# A nanobody against an XRE family regulator

The starting design is a nanobody whose three binding loops, CDR1, CDR2 and CDR3, lie across strands and helices of an XRE family transcriptional regulator from Chloroflexota. All structures and binding effects here are computed, not measured.

Target: MKITAYVSGALTGGDEIELLKHFYERIAETCKSAGIDAYVPHLVSDPIGNPNMTPEEVYDLDRRQVLDSNLLVAYVGYPSLGVGQEIEIARENNIPVVMLMENDRRISRMARGNPAVVAEIHFTDQDDALHQLSHWLKEWKA

Starting design: QVQLVESGGGLVQVGGSLRLSCVVSGSDFSISIIGWYRQAPGKRREMVADITNRGSIKYAGSVKGRFTISRDNAKKTSYLQMNNVKPEDTGVYYCRLVFNDQYWGQGTQVTVSS

The two are predicted to dock like this:
Amino acid sequence: MKITAYVSGALTGGDEIELLKHFYERIAETCKSAGIDAYVPHLVSDPIGNPNMTPEEVYDLDRRQVLDSNLLVAYVGYPSLGVGQEIEIARENNIPVVMLMENDRRISRMARGNPAVVAEIHFTDQDDALHQLSHWLKEWKA
Amino acid sequence: QVQLVESGGGLVQVGGSLRLSCVVSGSDFSISIIGWYRQAPGKRREMVADITNRGSIKYAGSVKGRFTISRDNAKKTSYLQMNNVKPEDTGVYYCRLVFNDQYWGQGTQVTVSS
């Protein structure tokens, strides 16, 4: 049986979002190296082929992708309503969540207290985050 | 390269049946959502049905009870069984495969005649 993950993270905001999109792709590469195929929502947006998905289409696709996954890997260091919704969809469907956040970042207690959260990874930089995630994934699969 | 090839379209009488097939090559079909969309002349492409790798199915309200989507992961194929077809089912039917990338077939024409 193939194990899949959903990479959850903020996709709206200022210029920092582009750096975060690259981080989400690196998270997916880390999952792939651990034998886990990871869905990355922003890759489905194609400004040339299909530039305008409606909000209803985005919600339906992303919800279905969360439901189809075995693990939610959530970057929560940048606030996002979408990430919060995805964590709750995961909880409703018994999908474990691993949270990634910077060491000095204050994160909503409503999110951190969600029973689906099985681990928190507090990191100094992206390389540290991916190293810790790689380690955690190997143990989680074992 | 990923290719999606629809087949099975054609002319069908009102109330009749037609089975569409979509054969996929060059992808990890087993983890993707496979779906069927249609486009009538002058209208937007609309979702008809999709099915996830774990078997969760969604239908458009206009086809629920009449159409059945299925998938065969071993053959990398999705089927759309169209029963009790109506004139409003006329259009070009496209299959779509999505995980991190989104792929569309070229489409197959379905024409419902009286």

Numbering is sequential along each chain, with no antibody scheme. CDR1 meets target K2, T4, D37 and Q65. CDR2 faces the helix bearing target D60, R64 and D68, while CDR3 follows target residues 37–44. Each design is compared with the template, the best so far. Residues belong to the nanobody unless marked as the target's.

## The three loops across the target surface

Problem 1. I31 packs against target K2, T4 and D37. What does I31M do?

Solution. The predicted effect is strongly negative, and no reliable pose emerges. Long, flexible methionine may fit here less well than a compact, branched side chain.

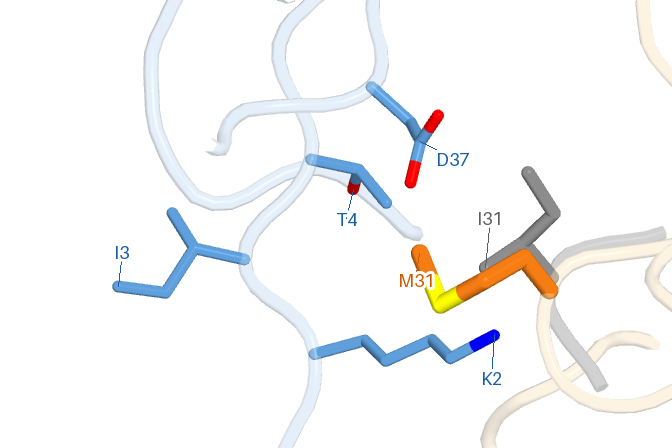
I31M laid onto the template's pose near target K2, T4 and D37, with the old side chain gray, the new orange and the target's residues blue. Throughout, dashed lines are the polar contacts of just the one model drawn; a bond that most other predictions lack is treated as absent in the text.

Problem 2. S56 makes a backbone hydrogen bond with target R64. N100 hydrogen-bonds to the backbone of target A38 and V40 and rests on target Y39 and L43. How does S56E+N100M fare?

Solution. It is predicted to impair binding severely, leaving the pose uncertain. Methionine cannot replace asparagine's amide bonds, though either edit could be responsible.

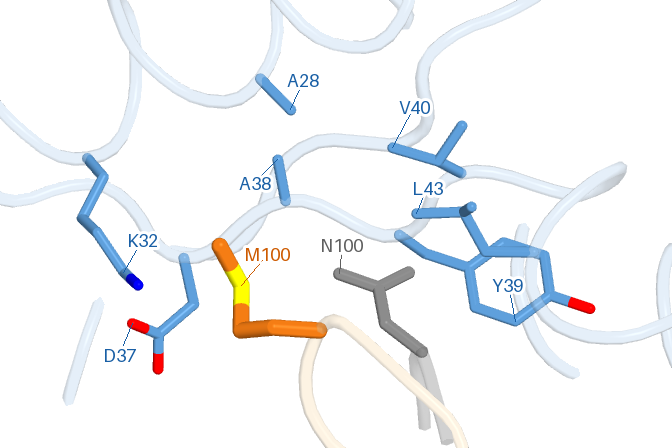
N100M beside target A38, Y39, V40 and L43.

Problem 3. R54 packs against target D68 and hydrogen-bonds with it, while F99 lies on target D37, A38 and Y39. What follows from R54I+F99W?

Solution. The predicted effect is negative, with no dependable pose. Isoleucine lacks arginine's hydrogen-bond donors and tryptophan needs more room, but this pair cannot separate the two.

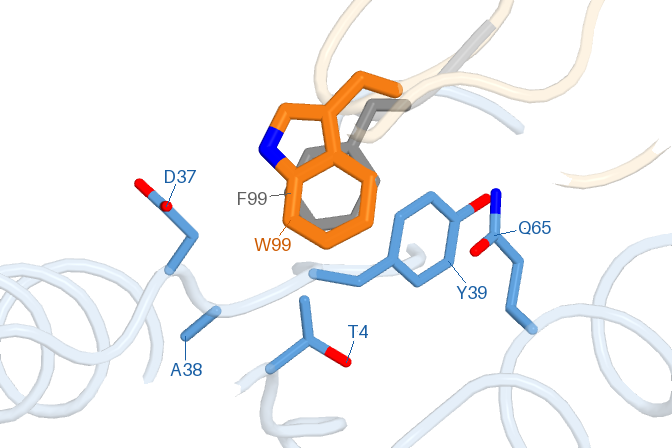
F99W beside target D37, A38 and Y39.

Problem 4. S30 grazes target K2, and K58 forms a salt bridge with target D60. What about S30V+K58N?

Solution. The pair is predicted to impair binding, and its placement is unclear. Neutral asparagine gives up the salt bridge, a plausible cost, although valine may contribute.

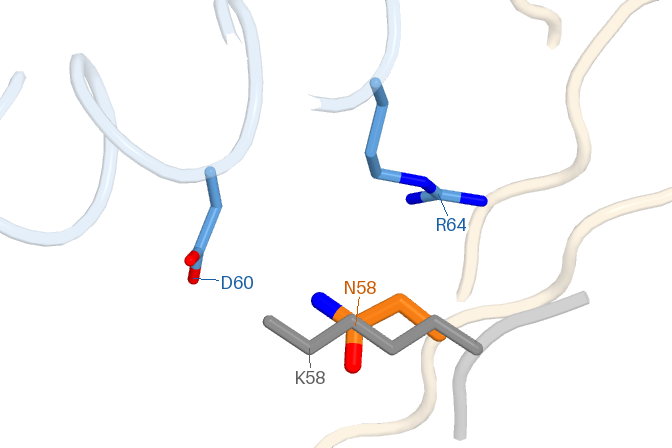
K58N near target D60 and R64.

Problem 5. D28 pairs with target K2 but sits near the like-charged target D37; N100 holds the target backbone. What does D28S+N100S do?

Solution. The predicted effect is sharply negative, without a trustworthy pose. Serine cannot form the salt bridge and is probably too short to reproduce asparagine's bonds.

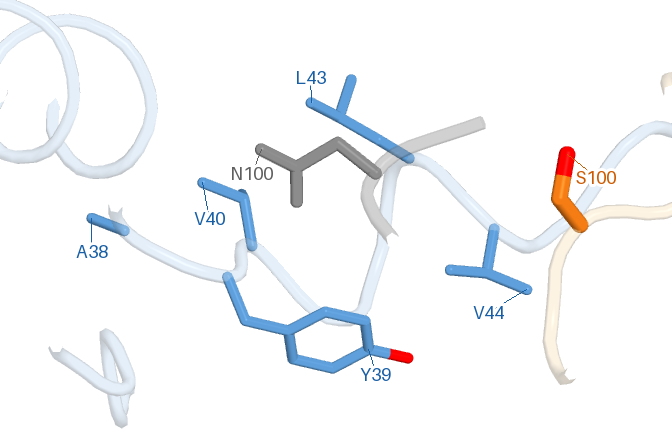
N100S laid onto the template's pose near target A38, Y39 and V40.

Problem 6. S56 meets target R64, and F99 covers target residues 37–39. How does S56K+F99H compare?

Solution. It is predicted to impair binding greatly, and no clear pose is found. Histidine offers a smaller, more polar ring, and lysine brings positive charge near target R64; either might matter.

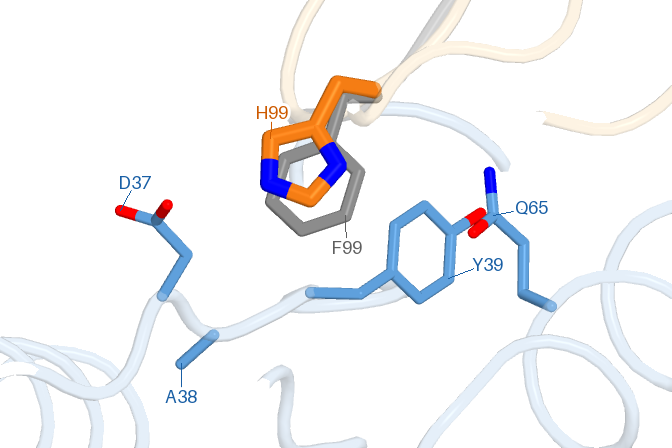
F99H beside target D37, A38 and Y39.

Problem 7. S30 only brushes target K2, whereas R54 bonds with target D68. What comes of S30G+R54L?

Solution. The predicted effect is strongly negative, again with an unresolved pose. Both designs with a hydrophobic residue at 54 lose ground, suggesting that arginine's polar contacts matter, though neither isolates them.

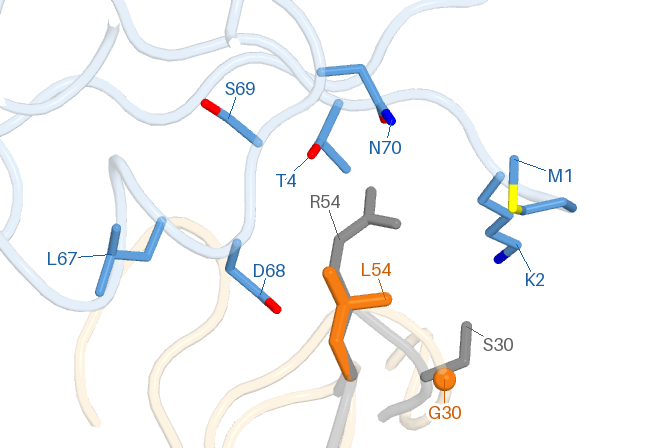
S30G+R54L laid onto the template's pose near target K2 and D68.

## CDR3 and CDR1 around the target's strands

Problem 8. F99 rests on target D37, A38 and Y39. What does F99W do alone?

Solution. The predicted effect is positive, and this design becomes the template. W99 keeps those contacts and adds target T4, so its larger ring probably covers the strands better. This points to R54I as the liability in design 3.

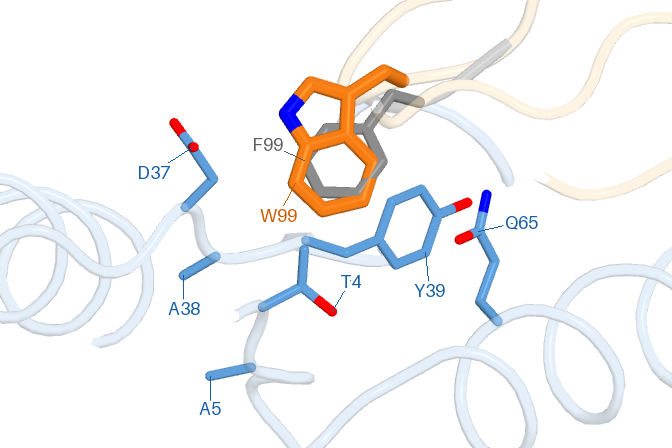
F99W among target T4, D37, A38 and Y39.

Problem 9. I31 touches target K2, T4 and D37, and V98 packs against target V44 and L61. How does I31L+V98E fare?

Solution. It is predicted to impair binding heavily and yields no credible pose. Burying glutamate against two hydrophobic side chains is the likelier cost, though the edits arrive together.

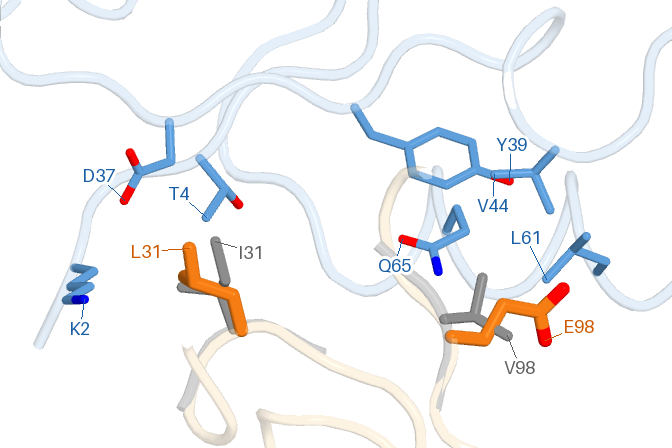
I31L+V98E near target K2, D37, V44 and L61.

Problem 10. D101 makes only glancing contact with target L43 and V44. What is the effect of D101V?

Solution. The predicted effect is negative. V101 finds no lasting target contact, although W99 gains target Q65. The contacts do not explain the loss; branched valine might constrain the loop.

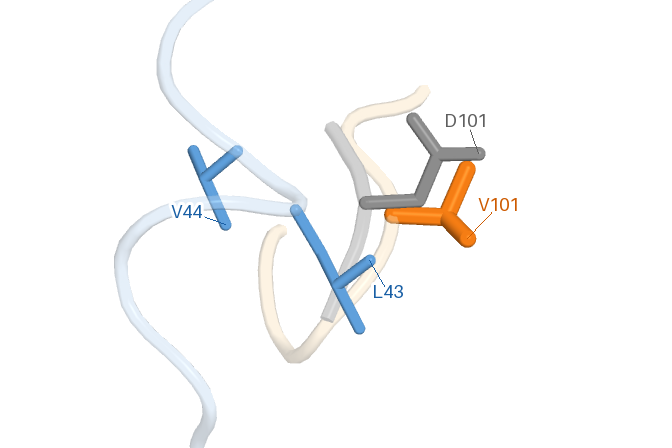
D101V near target L43 and V44.

Problem 11. I31 lies on target K2, T4 and D37, and I33 on target Q65. What does I31L+I33M do?

Solution. The pair is predicted to improve binding and joins the template. L31 retains target K2 and D37, while M33 packs on target R64. Elsewhere, Q102 reaches target V44, and D28 no longer sits close to target D37. Better packing or reduced repulsion may help, but neither edit earns sole credit. Leucine's acceptance here further implicates V98E in design 9.

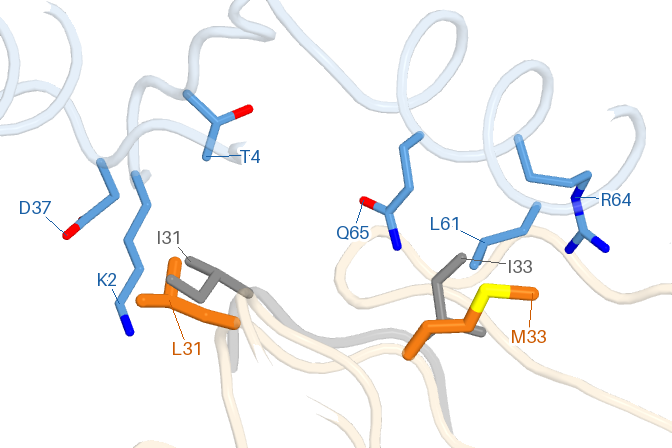
I31L+I33M near target K2, D37, R64 and Q65.

Problem 12. L31 contacts target K2 and D37; W99 spans target T4 and residues 37–39. What follows from L31K+W99F?

Solution. The predicted effect is severely negative, with no settled pose. Phenylalanine undoes an earlier gain, and lysine may be repelled by target K2.

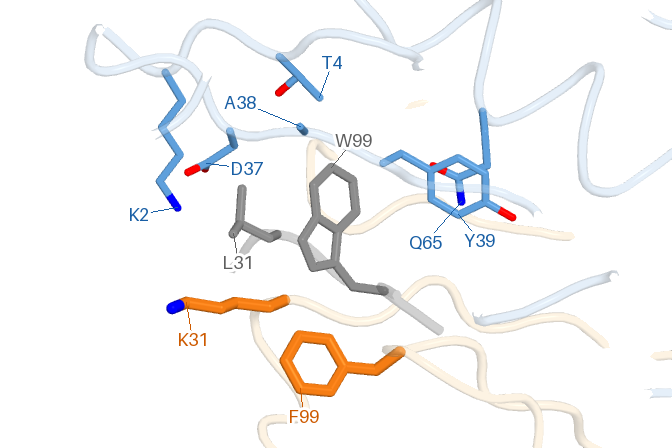
L31K+W99F near target K2, T4, D37 and Y39.

## CDR2 around target D68

Problem 13. T52 packs on target D68 and hydrogen-bonds to it, while N53 scarcely reaches target T4 and D68. How does T52S+N53R compare?

Solution. It is predicted to improve binding, and both edits carry forward. S52 keeps the hydrogen bond. R53 packs against both target residues, bonding to target T4 and the backbone of target D68, though Q102 loses its packing on target V44. Arginine's reach probably helps, but it is not tested alone.

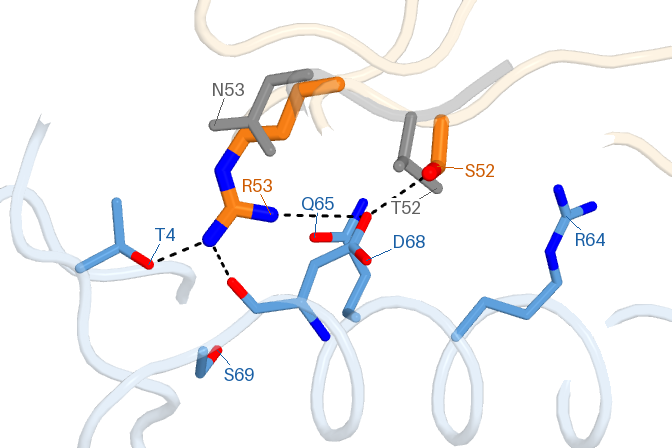
T52S+N53R near target T4 and D68.

Problem 14. S56 has its backbone bond with target R64, and K58 packs and pairs with target D60. What about S56N+K58W?

Solution. The predicted effect is negative. N56 bonds to target D68 instead, W58 lies on target R64 and L67, and M33 loses a contact with target L61. Added packing, here and at S52, V98 and W99, apparently cannot offset the lost interactions, including the salt bridge also removed in design 4.

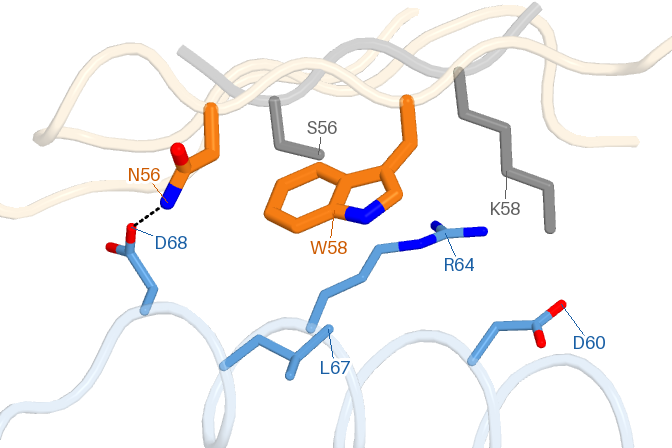
S56N+K58W near target D60, R64, L67 and D68.

## CDR3 and CDR1 along the target's helices

Problem 15. D101 skims target L43 and V44, and Q102 skims target V44 and N50. What does D101G+Q102M do?

Solution. The predicted effect is positive, making this the template. G101 remains peripheral, while M102 packs on target V44 and M53. That hydrophobic contact is a plausible source of the gain, and glycine may also free the loop.

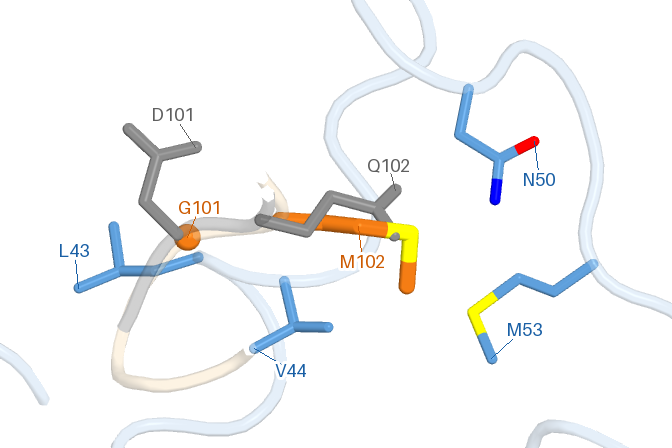
D101G+Q102M near target L43, V44, N50 and M53.

Problem 16. M33 packs against target L61 and R64, and S56 keeps its backbone bond with target R64. How does M33V+S56K fare?

Solution. It is predicted to impair binding greatly. V33 only grazes target R64 and Q65, while K56 keeps the backbone bond and adds a salt bridge to target D68. Lost packing may outweigh that bridge, but lysine also features in design 6 and could itself be costly.

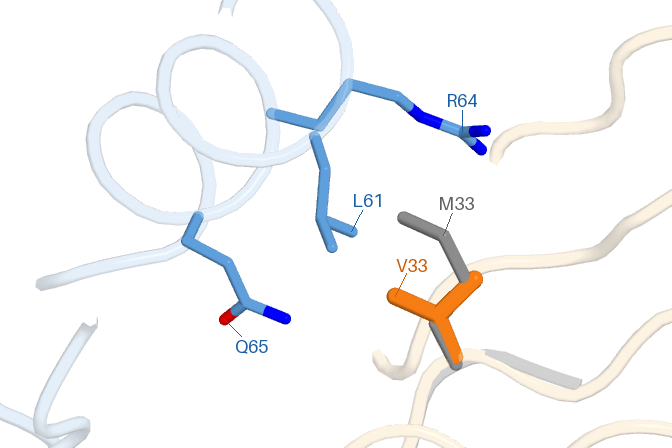
M33V near target L61, R64 and Q65.

## The whole interface

The best is design 15, carrying I31L+I33M+T52S+N53R+F99W+D101G+Q102M. Its modelled interface is confident, and it is predicted to improve binding greatly over the start.

Final design: QVQLVESGGGLVQVGGSLRLSCVVSGSDFSLSMIGWYRQAPGKRREMVADISRRGSIKYAGSVKGRFTISRDNAKKTSYLQMNNVKPEDTGVYYCRLVWNGMYWGQGTQVTVSS

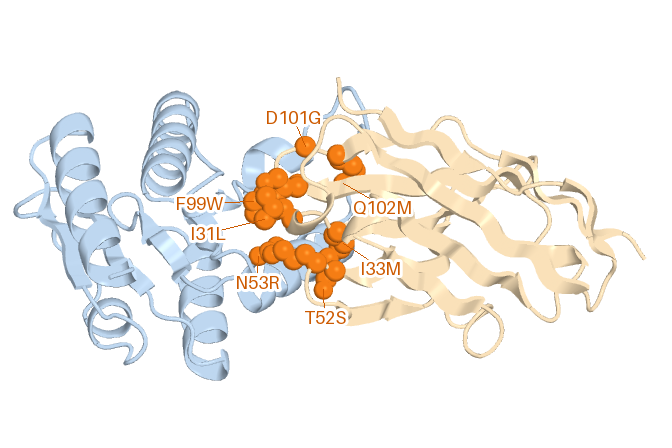
The final complex, with the target pale blue, the nanobody pale orange and side chains that differ from the start as orange spheres.

Along the target's strands, the predictions favor a large aromatic at 99, an amide at 100 to bond with the target backbone, and a branched hydrophobic residue at 31. Nonpolar V98, M33 and M102 cover target V44, L61 and M53.

Around target D68, they favor hydrogen bonding from S52, R53 and R54, with small S56 nearby. They also retain three salt bridges: D28 with target K2, K58 with target D60, and the untested D50 with target R64.

They disfavor methionine at 31 and valine at 101. On the weaker evidence of paired edits, they also argue against charge at 31 or 98, hydrophobic residues at 54, a shorter side chain at 33, larger ones at 56, and replacing K58 or N100.